The target is a putative metallo-hydrolase from Bacteroidales, possibly a single domain of it.

Target sequence: MELYKVVNSIFTSYTYILPVGEKECWLVDCGDIDKVIEAGWKVKGVLLTHVHFDHIYGLNELMKYMPNVVVYTNTEGQQALQNPKWNFSEYHLDQPNFVFDRPDAVRVIEKECWISLDSVLSVFVLFTPGHENSCLSFVIDNMLFTGDSYIPGVNVVTILPRSNKEEAAFSLDRLRKLEESGFIICPGHLV

Starting nanobody, numbered sequentially along the chain: EVQLVESGGGLVQAGGSLGLSCSASGLTDDILRMGWYRQAPGKQREFVARITRGGVTDYADTVKGRFTISRDNAKNTVYLQMNSLKPEDTAVYYCSSTLAGGITYWGQGTLVTVSS

Here is the predicted structure of the unmutated complex.
């Protein structure tokens, strides 16, 4: 599978582009959405690795252009999309607070499972909490999208109000074992 | 728990072909990838081939172009077609599965002997 990515302007997070058809894609996280639209992509849906502002800030603009997009997250992420304190948009002094305008577009993943992206890609959803409780990781073929639960060469941030140090260590160990078995890490940030 | 059963091993002449299969049973929903490793007498176990649920394959350099891995997702079965066999392909071939928890399960192994 071809994988494209955008280095986002906020904290150099990534938006990953997963092709599922001719100029049709799914995203992993959603930052500088203008770059995705300008490249001619029709977005079918978004997989959120976690609900922090630097990974989600493009969602409302995306929905204006493509109102049928679905957004996958867990229960904690669904709540954080409606709470600027929990998604950390409240701490970006030069930015408006973030509240997702389309809660009806959210699809909640309640357990680890396979999901299908337009009958083209199979995604296994891992629950990898610790950095914060909305953290998911996604396995797609040989790629493992880890968000901020594992960034090679960088310590996992566990000092946030919704962090849990013990959960983060467990999640990291699990993700490292998958990397050792040959999965390619697609992290949440350019380092 | 996942159980892996290999079949298809045996004796074959150099230059010949042999097909292996491996069936997975039990709690198979969290299998991310299946594959084949082999171990020759007195040597360490080495990677041969692996395949994801979506059909993406990876091969050791020593078998590229000669071996083909495939899978039937409905049967939870993975196949290894081995062509142009050489005496150095003689080994016990092990089926493997990598689960979402990061744990790898192994089959009991099936012996392949390639005579010159």
């Amino acid at each position: 599978m071809e994988l494209y990515k955008v280095v986002n302007s906020i904290f150099t997070s990534y938006t990953y582009i997963l092709p599922v058809g001719e100029k049709e894609c799914w995203l992993v996280d959603c930052g500088d959405i203008d770059k995705v639209i300008e490249a001619g992509w029709k977005v079918k849906g978004v997989l959120l690795t976690h609900v922090h502002f630097d990974h989600i800030y493009g969602l409302n603009e995306l929905m204006k252009y493509m109102p049928n997009v679905v957004v996958y997250t867990n229960t904690e992420g669904q709540q954080a999309l409606q709470n600027p304190k929990w998604n950390f948009s409240e701490y970006h002094l030069d930015q408006p607070n973030f509240v997702f305008d389309r809660p009806d577009a959210v699809r909640v993943i309640e357990k680890e499972c396979w999901i299908s992206l337009d009958s083209v890609l199979s995604v296994f959803v891992l629950f990898t909490p610790g950095h914060e409780n909305s953290c998911l990781s996604f396995v797609i073929d040989n790629m493992l999208f880890t968000g901020d639960s594992y960034i090679p060469g960088v310590n996992v941030v566990t000092i946030l109000p919704r962090s849990n140090k013990e959960e983060a260590a467990f999640s990291l160990d699990r993700l490292r074992k998958l990397e050792e078995s040959g999965f390619i890490i697609c992290p949440g940030h350019l380092v | 728990e996942v159980q892996l059963v290999e079949s298809g091993g045996g004796l074959v002449q150099a230059g010949g072909s042999l097909g292996l299969s491996c069936s997975a049973s039990g709690l198979t929903d969290d299998i991310l990838r299946m594959g084949w490793y082999r171990q020759a007498p007195g040597k360490q176990r080495e990677f041969v081939a692996r395949i994801t649920r979506g059909g993406v394959t990876d091969y050791a350099d020593t078998v590229k172009g000669r071996f083909t891995i495939s899978r039937d997702n409905a049967k939870n079965t993975v196949y290894l077609q081995m062509n142009s066999l050489k005496p150095e392909d003689t080994a016990v071939y092990y089926c493997s599965s990598t689960l979402a928890g990061g744990i790898t399960y192994w089959g009991q192994g099936t012996l392949v002997t390639v005579s010159s």

All structures and outcomes here are computed predictions, and none is a laboratory measurement.

## Mutant 1: G101E

The starting nanobody is the first template. G101E places a carboxylate in its CDR3, where glycine only grazes target R174. The mutant is level with the template by the score and is not kept. E101 brushes target R174 and K177 without forming a salt bridge, so the complementary charge probably goes unused.

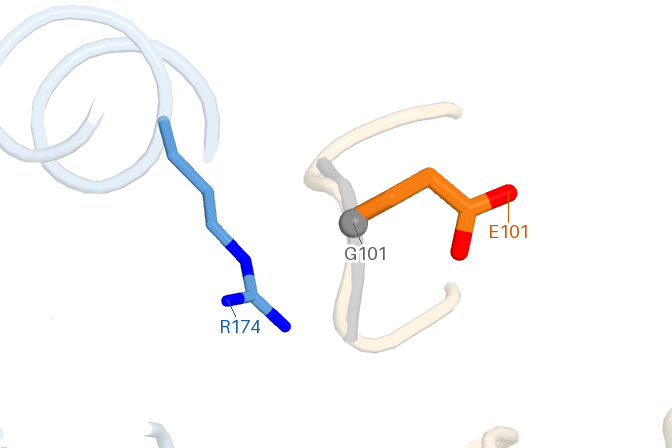
G101E near target R174, with the old side chain in gray, the new one in orange and target residues in blue. The close-ups each come from a single predicted structure, whose polar contacts are dashed; a bond that most other predictions lack is treated as absent in the text.

## Mutant 2: R53H

R53H replaces a CDR2 arginine that rests against target W114. This mutant is predicted to bind better and becomes the template. H53 lies against the same tryptophan. A compact ring may sit well on the indole, but the unchanged contacts do not explain the gain.

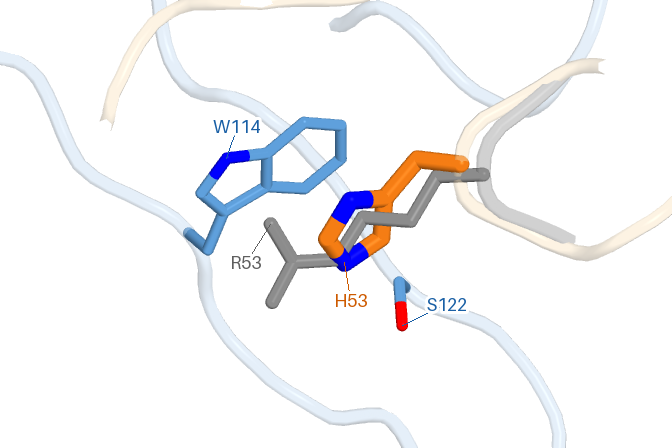
R53H with target W114 and S122.

## Mutant 3: R33V and G102R

R33V removes a CDR1 arginine that hydrogen-bonds to target N142 and the S181 backbone and lies against F183. G102R replaces a CDR3 glycine that skims target K177 and L178. By the score, the mutant is far inferior, and the template stands. No reliable binding orientation emerges. Lost hydrogen bonds or a bulky cation beside target K177 could be responsible.

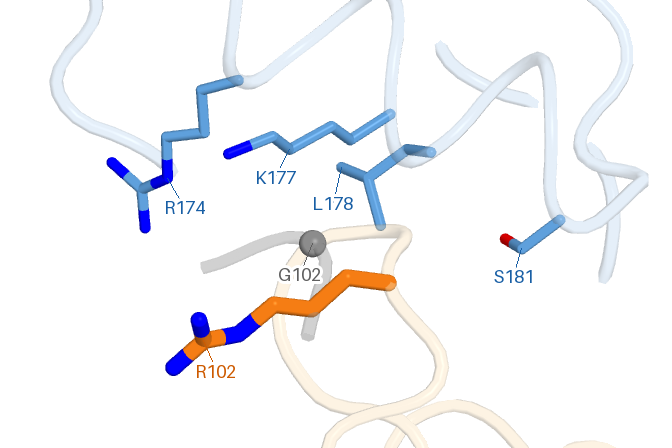
G102R laid onto the template's pose, with target R174, K177, L178 and S181.

## Mutant 4: H53I and A100S

H53I changes the residue against target W114. A100S adds a hydroxyl to a CDR3 alanine that contacts target F124 and hydrogen-bonds through its backbone to R174. Predicted binding is worse, so neither is kept. Both positions retain their partners, and binder R33 and T98 gain contacts around target S181. However, binder D29 and T52 lose hydrogen bonds to target W114 and D141, and binder L32 leaves target V139. The nanobody may shift slightly, though neither substitution can be singled out.

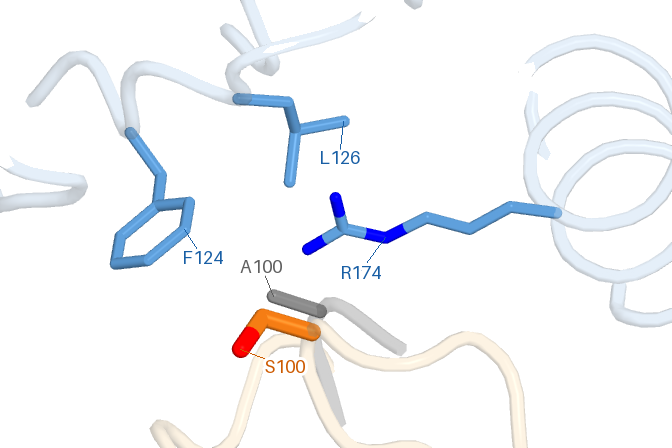
A100S with target F124, L126 and R174.

## Mutant 5: L32I and G54F

L32I alters a CDR1 leucine nestled among target W114, F124, V139, L178 and F183. G54F replaces a CDR2 glycine whose backbone hydrogen-bonds to target D141. The pair is inferior by the score and is dropped. I32 no longer reaches V139, while F54 leans on target W114 and S122 and loses the D141 bond. Binder T52 also leaves D141, and D29 loses its bond to W114. The new aromatic contact apparently fails to offset these losses.

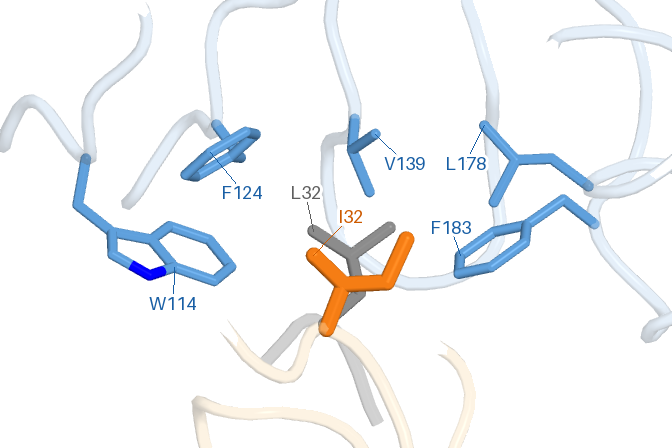
L32I with target W114, F124, V139, L178 and F183.

## Mutant 6: G102F

G102F introduces an aromatic ring where the CDR3 glycine lightly touches target K177 and L178. The mutant is predicted to bind far worse, leaving the template in place. As with mutant 3, no dependable pose is found. Here the substitution acts alone, suggesting that the position lacks room beside the target helix or needs glycine's backbone freedom.

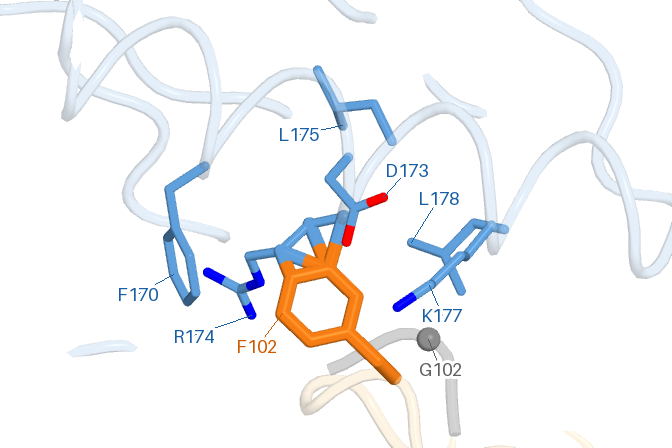
G102F with target F170, D173, R174, L175, K177 and L178.

## Mutant 7: T98Y and L99F

T98Y and L99F enlarge adjacent CDR3 residues. T98 has marginal contact with target L178, S181 and F183, and L99 with L178 alone. The score rates this mutant inferior, and it is set aside. Y98 settles against all three of its neighbors, but F99 has no consistent partner. Binder R33 and R50 gain hydrogen bonds to target S181, while the bonds from R33 to target N142 and from binder A100 to target R174 disappear. The added bulk may displace the loop.

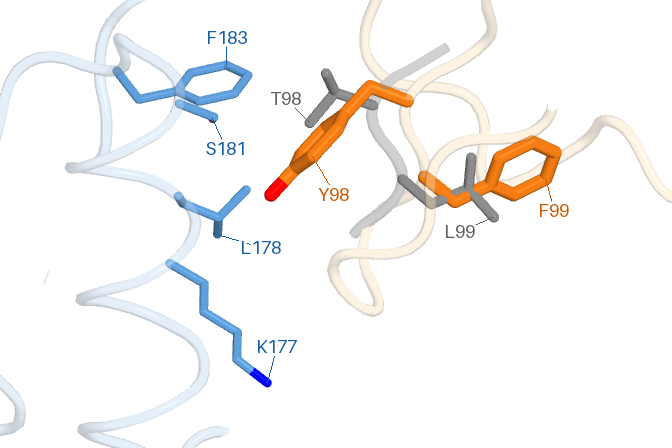
T98Y and L99F with target K177, L178, S181 and F183.

## Mutant 8: R33L and G54N

R33L replaces the arginine that bonds to target N142 and the S181 backbone and rests on F183. G54N replaces the glycine whose backbone bonds to target D141. Together they are superior by the score, and both enter the template. L33 lies against S181 and F183, and N54 hydrogen-bonds to D141. Binder R50, V56 and T98 gain contacts with target G182, N142 and S181, respectively, although binder L32 leaves target V139 and T52 loses its D141 bond. Leucine plausibly suits the nonpolar F183 ring and asparagine the carboxylate, but their contributions cannot be separated.

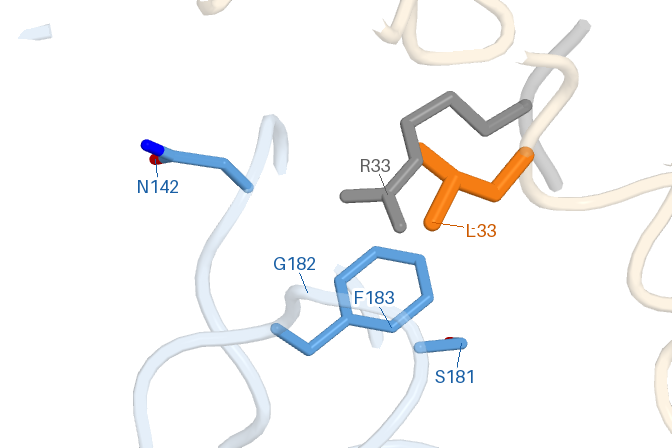
R33L with target N142, S181, G182 and F183.

## Mutant 9: I31L

I31L exchanges isomers at a CDR1 position that only brushes target W114. Predicted binding is essentially unchanged, and I31 stays. L31 is equally peripheral, which probably explains the tie. Binder L32 gains contact with target V139 and L178, and T98 bonds to target S181, without evident benefit.

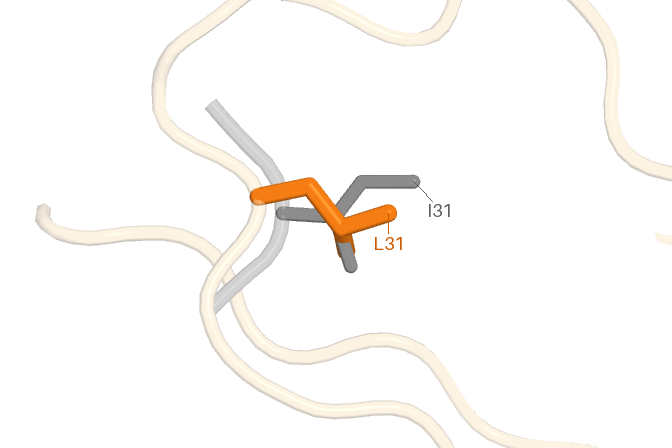
I31L, with no target residue close enough to be drawn.

## Mutant 10: H53N

H53N substitutes an amide for the imidazole lying on target W114. The score shows no real difference, and the template keeps histidine. N53 maintains the contact, suggesting that an aromatic ring is not required here.

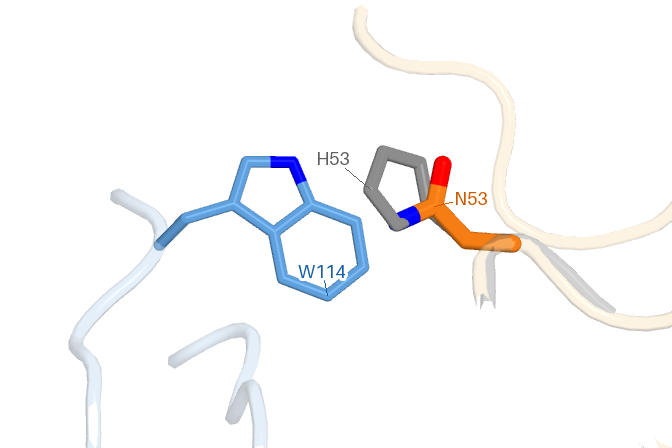
H53N with target W114.

## Mutant 11: G101S

G101S adds a small polar side chain to the CDR3 glycine at the fringe of target R174. The result is predicted to bind better and is adopted as the template. S101 still only grazes R174, so no new contact accounts for the gain. Serine might steady the loop while adding little bulk.

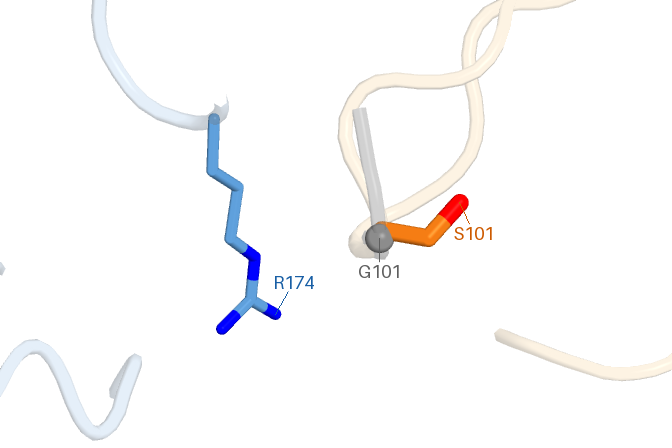
G101S with target R174.

## Mutant 12: S101W

S101W replaces that serine, in slight contact with target R174, with the largest side chain. The mutant proves far inferior by the score, so serine remains. W101 merely skims target E112 and R174. Binder D30 loses contact with target F124, while binder D29 and L32 gain contacts with target W114 and L178. These modest changes hardly explain so large a drop, although a poorly buried indole may disturb the loop.

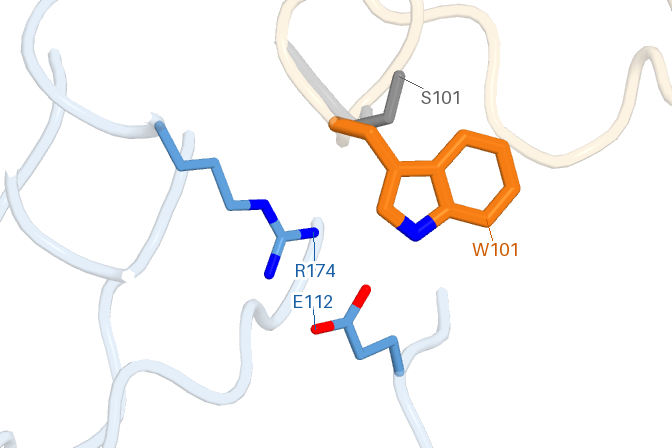
S101W with target E112 and R174.

## Mutant 13: D30N and H53R

D30N neutralizes a CDR1 aspartate that lies against target F124, and H53R restores the original arginine at target W114. Mutant and template are predicted to bind about equally, and neither substitution is kept. N30 draws back from F124, while R53 stays on W114. Binder D29, L32 and T98 gain contacts with target W114, L178 and S181, respectively. Histidine's earlier advantage may depend on context, or the two substitutions may offset each other.

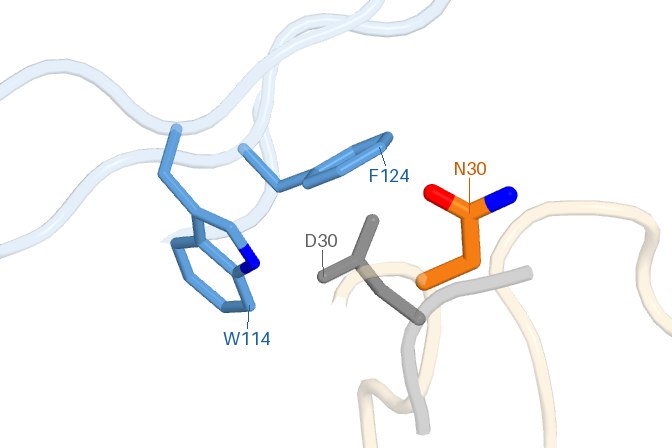
D30N with target W114 and F124.

## Mutant 14: D30R

D30R reverses the charge of the residue against target F124. By the score this is a tie, and the template is retained. R30 gives up F124 and forms a salt bridge with target E112, but also approaches the positive target R174. Attraction and repulsion may cancel. Binder D29, L32 and T98 gain the same contacts as in mutant 13.

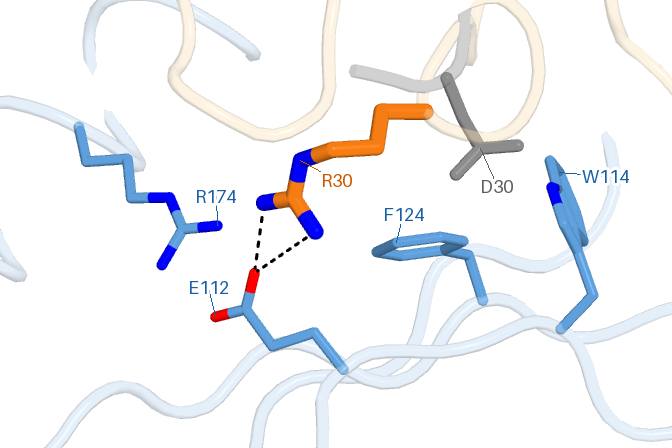
D30R with target E112, W114, F124 and R174.

## Mutant 15: R50H and V56S

R50H shortens a CDR2 arginine that bonds to the target S181 backbone and contacts G182. V56S replaces a valine resting on target D141 and N142. The mutant is predicted to bind worse and is not carried forward. H50 keeps only G182, and S56 trades its packing for a hydrogen bond to D141. Binder T52 and N54 also gain contacts with D141, and L32 with target L178. These gains apparently do not replace the arginine's reach, the valine's nonpolar surface, or both.

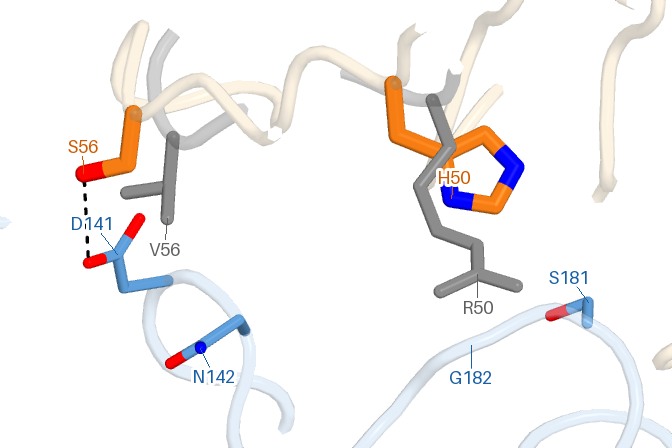
R50H and V56S with target D141, N142, S181 and G182.

## Mutant 16: L33F and G102P

L33F enlarges the leucine on target S181 and F183. G102P rigidifies the backbone where glycine lightly contacts target R174, K177 and L178. The combination is far inferior by the score and is discarded. F33 keeps both partners, and P102 presses against all three helix residues. Binder T52 and N54 gain contacts with target D141, but R50 leaves target G182 and V56 leaves target N142. Proline is a plausible cause given the other results at position 102, though F33 may contribute.

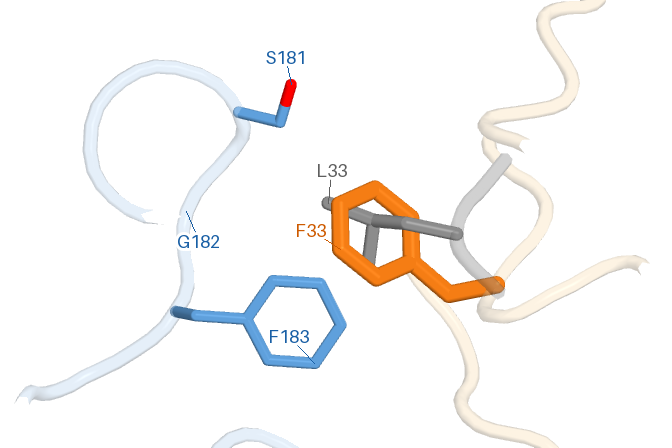
L33F with target S181, G182 and F183.

## Mutant 17: L32F

L32F enlarges the CDR1 leucine held by target W114, F124 and F183. Predicted binding is far worse, and the template is unchanged. The nanobody adopts a different pose, with F32 against target Y91, V157, I159 and L160. The original aromatic patch probably cannot accommodate the larger, rigid side chain.

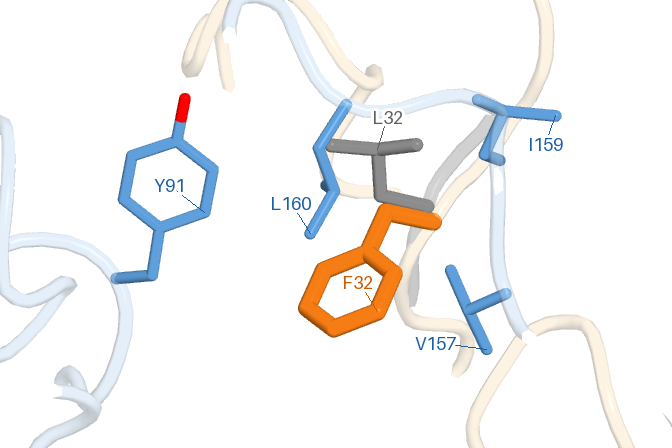
L32F with target Y91, V157, I159 and L160, with the template binder laid onto the new pose.

## What the predictions favor

The best design is mutant 11, which carries R33L, R53H, G54N and G101S. It is predicted to bind far better than the starting nanobody, with a confidently modelled interface.

Final sequence: EVQLVESGGGLVQAGGSLGLSCSASGLTDDILLMGWYRQAPGKQREFVARITHNGVTDYADTVKGRFTISRDNAKNTVYLQMNSLKPEDTAVYYCSSTLASGITYWGQGTLVTVSS

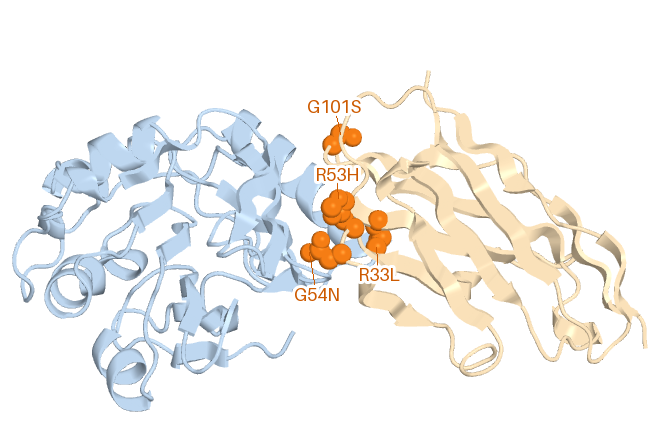
The final complex, with the target in pale blue, the binder in pale orange and side chains that differ from the start as orange spheres.

The predictions favor moderately sized aliphatic side chains on the target's aromatic patch: binder L32 against W114, F124 and F183, L33 against S181 and F183, and A100 against F124. Binder H53 covers target W114, where asparagine does about as well. Binder D30 touches target F124, but its charge appears unimportant.

Around this patch, the favored arrangement has binder R50 reaching the target S181 backbone, T98 resting on S181, and the A100 backbone bonding to target R174. Binder T52 and V56 cover target D141 and N142. Asparagine at binder position 54 arrives with a predicted gain, although its D141 bond is not a steady feature of the final model.

In CDR3, the predictions favor serine at position 101 and glycine at 102. They argue against phenylalanine at 32, tryptophan at 101 and every tested replacement of G102, and, as pairs, against enlarging 98 and 99 or shortening 50 and 56. Extra contacts alone do not improve predicted binding, and every mutant that adds a large aromatic side chain scores below its template.